The target is a BRA-2-like lectin from the fish group Percomorphaceae. Its site combines a helix rich in charged residues, strands bearing exposed hydrophobic side chains, and the neighboring loops.

Target sequence: MTDELILIKENKTWEDALDHCRGHHHDLVTITNMDDQKRVQEEAKEASTGYVWMGLSYACTLDLWFWVSDEVVSYQNWALGGAMDDCDMSGAMETGGNHQWFKRNDAEKFNFICSKKKISHSP

The starting design, an 88-residue minibinder: MKEEEVIVADGDLKIALQTIGGYPHLLIAFGGVAVSARITKENAREIKTRSAGLSTKDAVREILDVLKDVKTEDAQKAKALLERVLAQ

Computed backbone of the complex, before any changes:
Amino acid sequence: MTDELILIKENKTWEDALDHCRGHHHDLVTITNMDDQKRVQEEAKEASTGYVWMGLSYACTLDLWFWVSDEVVSYQNWALGGAMDDCDMSGAMETGGNHQWFKRNDAEKFNFICSKKKISHSP
Amino acid sequence: MKEEEVIVADGDLKIALQTIGGYPHLLIAFGGVAVSARITKENAREIKTRSAGLSTKDAVREILDVLKDVKTEDAQKAKALLERVLAQ
Repeated sequence: MTDELILIKENKTWEDALDHCRGHHHDLVTITNMDDQKRVQEEAKEASTGYVWMGLSYACTLDLWFWVSDEVVSYQNWALGGAMDDCDMSGAMETGGNHQWFKRNDAEKFNFICSKKKISHSP
Repeated sequence: MKEEEVIVADGDLKIALQTIGGYPHLLIAFGGVAVSARITKENAREIKTRSAGLSTKDAVREILDVLKDVKTEDAQKAKALLERVLAQ
């Protein structure tokens, strides 16, 4: 990943975090491979919350997870044993431990990481 | 606001609009394949209006027409999957 990663140390719900990224930078971060995971988890270590929001969203009526960047979900780093609680779920990365992904309720407030790939194209 | 509206649910075909952070996304699942594409608010509104009350294939045809000039890579993937629906 060559994108600029930006940790936002503000506690926001998933949708407010997405609004922030899209309004100021680009998008909530997408992770499509192990190299992406390594770069993102280094940024996540500096968060002040136990999780950081990612751009991973659950489409409840379709019963599938998708990246808000519209990239295909193939690489996954879900923590084992997680249960699907309800429809208002999004993906968050643990900021400690193994930096695995957890399904967290959209209303929880965490720090979050934006990805700003388009800044390299600005004049 | 994460708002989801189902446009088509017919067998293994599901099409929905999901507005996330003020931007609509078209989501399509068909035959074990799933794609998504960010579209404009205007296209999302047209899809909802023009597909209402139609048969599955007629709704798919209307969606394809709404998106006929959209050239983004994710929109092209979405249109290709919809074309596979019509070929059945």

Every structure and outcome here is a computed prediction, with nothing measured in a lab. Residues belong to the binder unless marked as the target's.

## Candidate 1: S36H

Is predicted binding preserved, improved or reduced following S36H? Reduced. On strand 4, S36 hydrogen-bonds to target D70. Histidine rests against target F66 and V68 but holds that aspartate only through its backbone, suggesting that the added packing cannot replace the hydroxyl's bond.

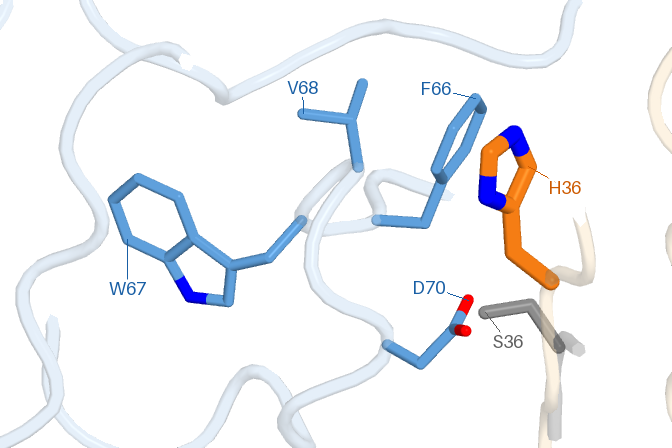
S36H beside target F66, V68 and D70, with the old side chain gray, the new one orange and target residues blue. In every panel, a dashed line is a polar contact in that particular model; the text goes by what most predictions agree on, which may be fewer bonds.

## Candidate 2: K2L

Would K2L be preferred over the running best? No, the starting design is predicted to bind far better. From its loop, K2 hydrogen-bonds to target E15, S57, M89 and S90 and forms a salt bridge with target D106. Leucine has no charged tip to sustain this network, which may be why no reliable pose emerges.

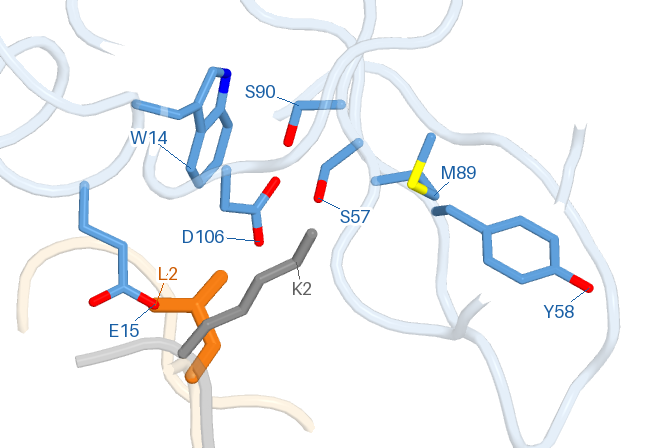
K2L amid target E15, S57, M89, S90 and D106.

## Candidate 3: G21R

Does G21R outperform the running best in modelled binding? Yes, by a wide margin, and it is carried forward. The loop glycine only grazes target L18 and D19, whereas arginine forms salt bridges with E15, D16 and D19 on the target's helix. Matching this acidic patch probably drives the gain. Q18 also acquires hydrogen bonds to target S57 and the backbone of target Y58.

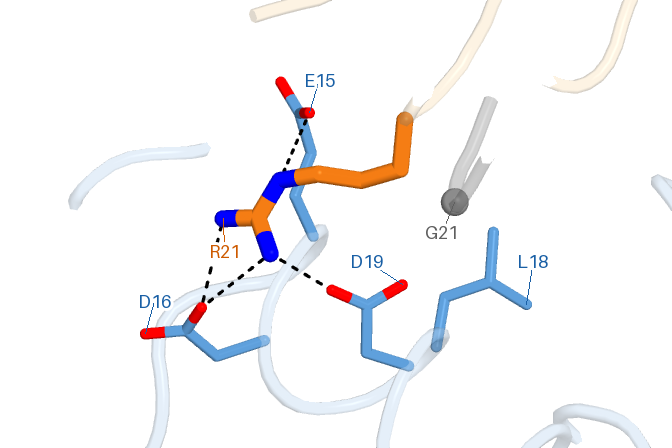
G21R with target E15, D16, L18 and D19.

## Candidate 4: M1L and S36H

Do M1L and S36H leave predicted binding unchanged? No, it falls sharply. L1 keeps the backbone bond to target E15 and adds contact with target D88, while H36 again gives up the side-chain bond to target D70. Q18 loses both new hydrogen bonds, and K2 trades target S90 for the backbone of target Y58, so the cost may be spread across the interface.

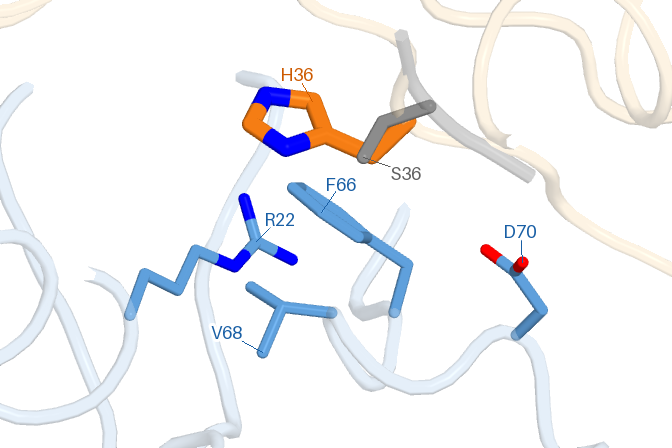
S36H near target F66, V68 and D70, with the old binder laid onto the new pose.

## Candidate 5: R21K

Does R21K preserve, improve or reduce expected binding? It reduces it. Lysine still lies against target E15, but its only salt bridge is to target D16. Charge alone seems insufficient: arginine's broad guanidinium group can span neighboring carboxylates more readily than lysine's amine.

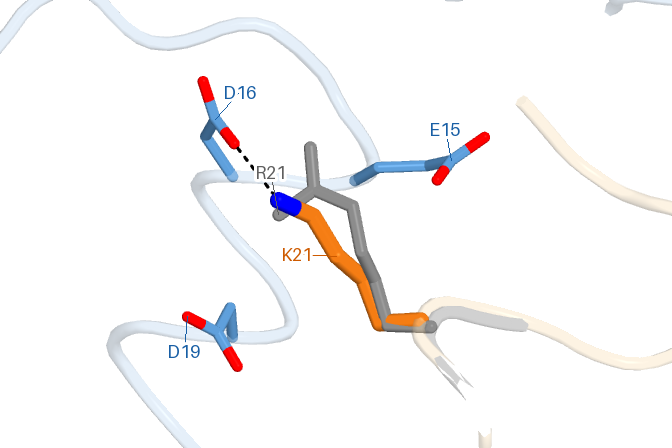
R21K beside target E15, D16 and D19.

## Candidate 6: S36N and K77G

Would S36N with K77G be the preferred binder? No, the running best is predicted to bind better. Asparagine leaves target D70 for the backbone of target W67, V68 and S69, and H25 loses its packing on target F66 and V68. Position 77 hardly meets the target either way, though glycine could also loosen the binder's helix 3.

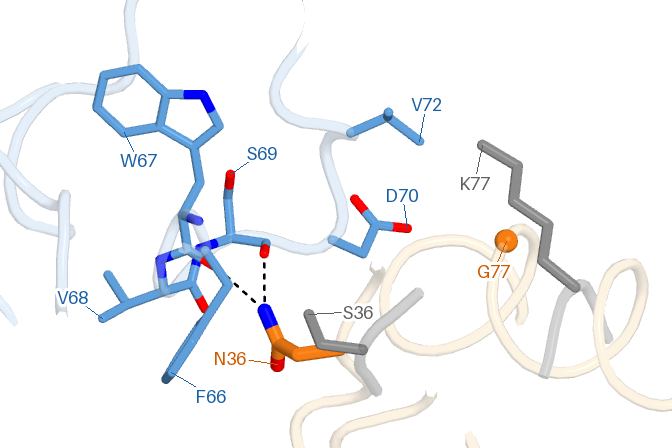
S36N and K77G with target W67, V68, S69, D70 and V72.

## Candidate 7: M1G and A29L

Is M1G with A29L predicted to outperform the running best? Yes, and both changes are kept. G1 retains the backbone bond to target E15, while position 29, on strand 3, goes from brushing target L64 to brushing target L62. Elsewhere, Y23 settles against target R22 and A34 against target L64. The changed residues' own contacts do not explain the gain.

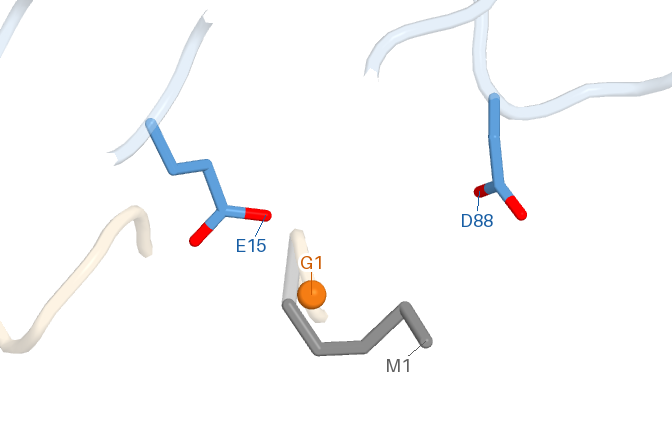
M1G near target E15 and D88.

## Candidate 8: H25Q and L27M

Is computed binding the same after H25Q and L27M? No, it drops steeply. On strand 3, glutamine keeps histidine's hydrogen bond to target D70 but loses its packing on target F66 and V68. M27 reaches beyond target F66 to target A59 and L62, while A34 leaves target L64. The missing ring may matter, but neither change is tested alone.

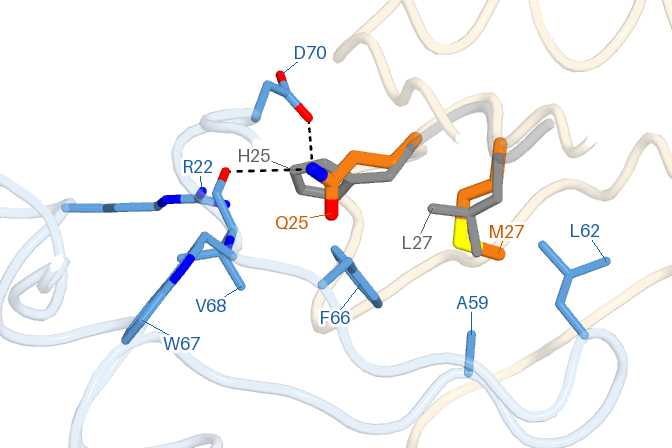
H25Q and L27M with target A59, L62, F66, V68 and D70.

## Candidate 9: H25L and S36P

Is modelled binding preserved, improved or reduced following H25L and S36P? Greatly reduced. L25 keeps only target F66, and P36 touches target D70 without serine's hydrogen bond. A37 and R38 lose their backbone bonds to that aspartate too, consistent with proline distorting strand 4.

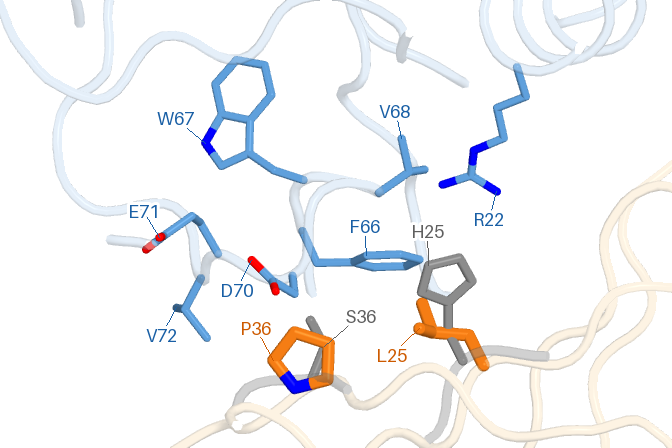
H25L and S36P beside target F66, V68 and D70.

## Candidate 10: L27H

Would L27H be favored for engaging the target? No, the running best is expected to bind far better. Histidine keeps leucine's contact with target F66 and adds target L62, but a polar ring probably suits this hydrophobic patch poorly. The hydrogen bonds from Q18 to target S57 and from S36 to target D70 also disappear.

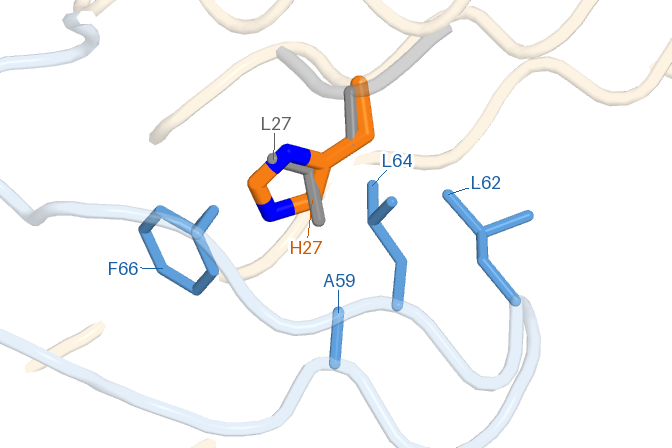
L27H among target A59, L62, L64 and F66.

## Candidate 11: E4I and A34I

Does E4I with A34I outperform the running best? No, its predicted binding is much weaker. On strand 1, E4 hydrogen-bonds to the target's C60 and T61 backbone and T61 side chain. Isoleucine keeps some packing there but cannot make those bonds, a likely cost, and Q18 loses its own as well. I34 simply meets target L64, as alanine does.

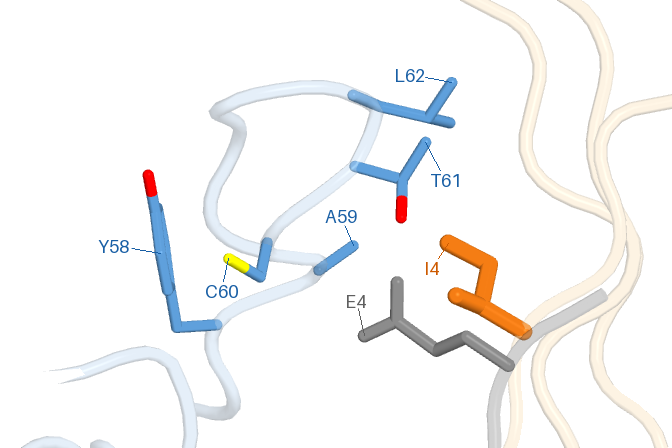
E4I beside target A59, C60 and T61.

## Candidate 12: Y23R and S36V

Do Y23R and S36V leave expected binding unchanged? No, it goes down. Like tyrosine, R23 lies against target R22, but now two positive charges sit together. Valine touches target F66 and D70 without a hydroxyl to bond with, and H25 loses its hold on target V68 and D70. Either change could be responsible.

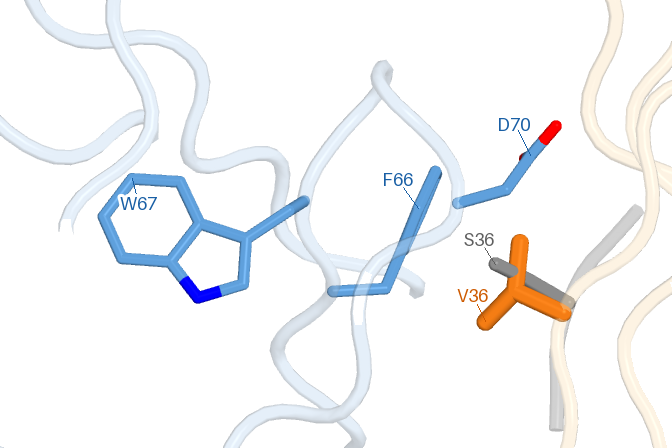
S36V with target F66, W67 and D70.

## Candidate 13: A16L and R21I

Do A16L and R21I preserve, improve or reduce predicted binding? They reduce it severely, leaving no dependable pose. Isoleucine cannot reproduce R21's salt bridges with the target's helix. On strand 2, A16 already touches target L62, so leucine might crowd that spot, although its share is unknown.

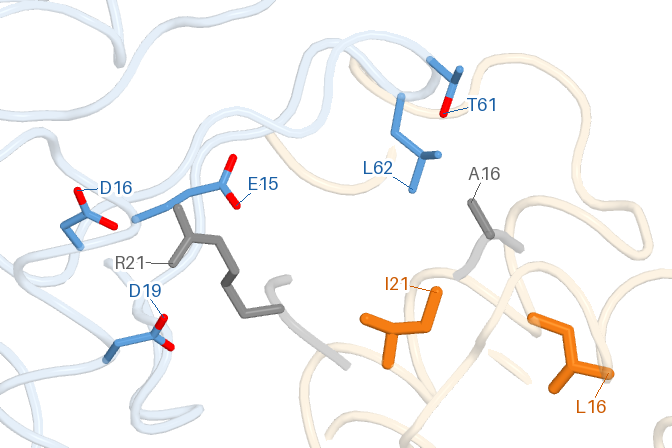
A16L and R21I near target E15, D16, D19 and L62, with the variant laid onto the earlier design's pose.

## Candidate 14: E4K and R21G

Would E4K with R21G be preferred? No, the running best is modelled to bind far better, and the variant cannot be placed with confidence. Glycine removes the salt bridges, yet the starting design finds a pose without them. That casts suspicion on K4 too, whose side chain cannot accept hydrogen bonds from the backbone of target C60 and T61.

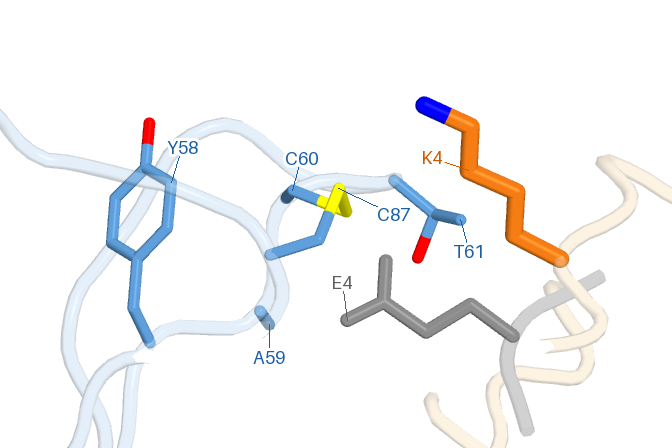
E4K near target A59, C60 and T61.

## Candidate 15: R21H and A34S

Does R21H with A34S beat the running best in computed binding? No, it underperforms. Histidine, shorter and mostly neutral, touches target E15 but forms no salt bridges. On strand 4, polar S34 only skims target L64, where alanine sits snugly. Both losses plausibly contribute.

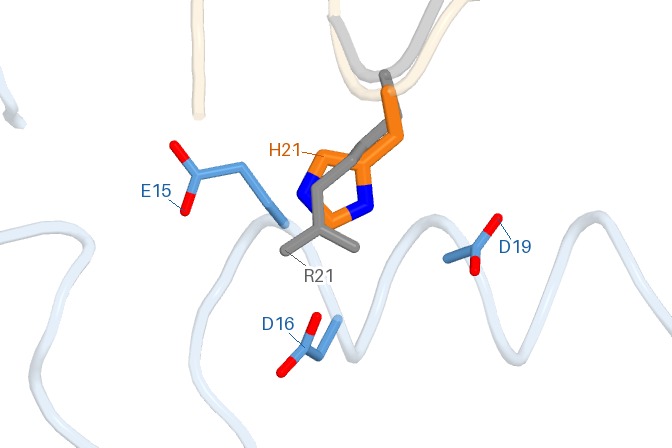
R21H beside target E15, D16 and D19.

## Candidate 16: R38T and D74S

Do R38T and D74S leave predicted binding unchanged? No, it rises, and both are kept. R38 on strand 4 sits near target R22, and D74 on helix 3 near target D70, each facing a like charge. T38 keeps the backbone bond to target D70 and adds a side-chain bond, while S74 touches it without a charge. H25 and A37 lose their bonds to that aspartate, but the new bond and eased repulsion may outweigh this.

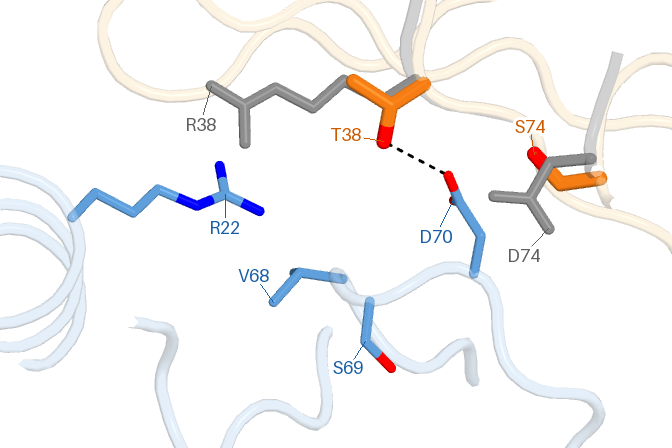
R38T and D74S with target R22 and D70.

## What the target wants

Candidate 16 is the overall best. It carries M1G, G21R, A29L, R38T and D74S and is predicted to bind far better than the start, with a confidently modelled interface.

Final sequence: GKEEEVIVADGDLKIALQTIRGYPHLLILFGGVAVSATITKENAREIKTRSAGLSTKDAVREILDVLKDVKTESAQKAKALLERVLAQ

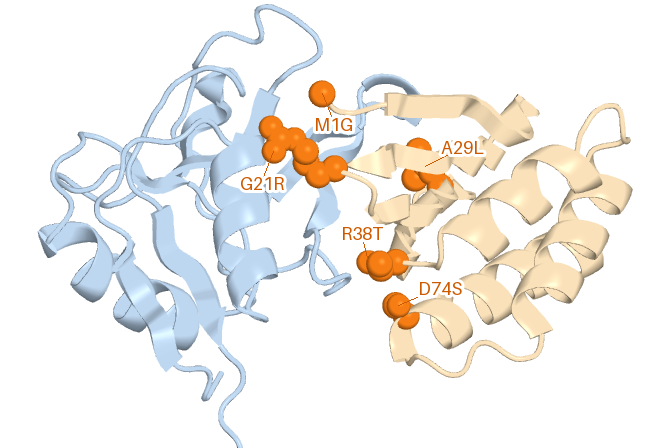
The final complex, with the target pale blue, the binder pale orange and side chains that differ from the start as orange spheres.

The clearest evidence comes from single changes. The predictions favor arginine at 21 for the target's acidic helix, lysine at 2 for the polar network around target D106, leucine at 27 against target F66, and serine at 36 for its hydrogen bond to target D70.

Paired changes suggest, less firmly, glutamate at 4 to accept bonds from target C60 and T61, histidine at 25 over target F66 and V68, alanines at 16 and 34, and small neutral polar residues at 38 and 74. Q18 is never varied, but its hydrogen bonds appear with a large gain and are disrupted in several large losses.

The predictions disfavor swapping these polar anchors for hydrophobic side chains or putting a polar ring at 27, and they hint against like charges beside target R22 and D70. Extra packing alone does not appear to repay a lost hydrogen bond.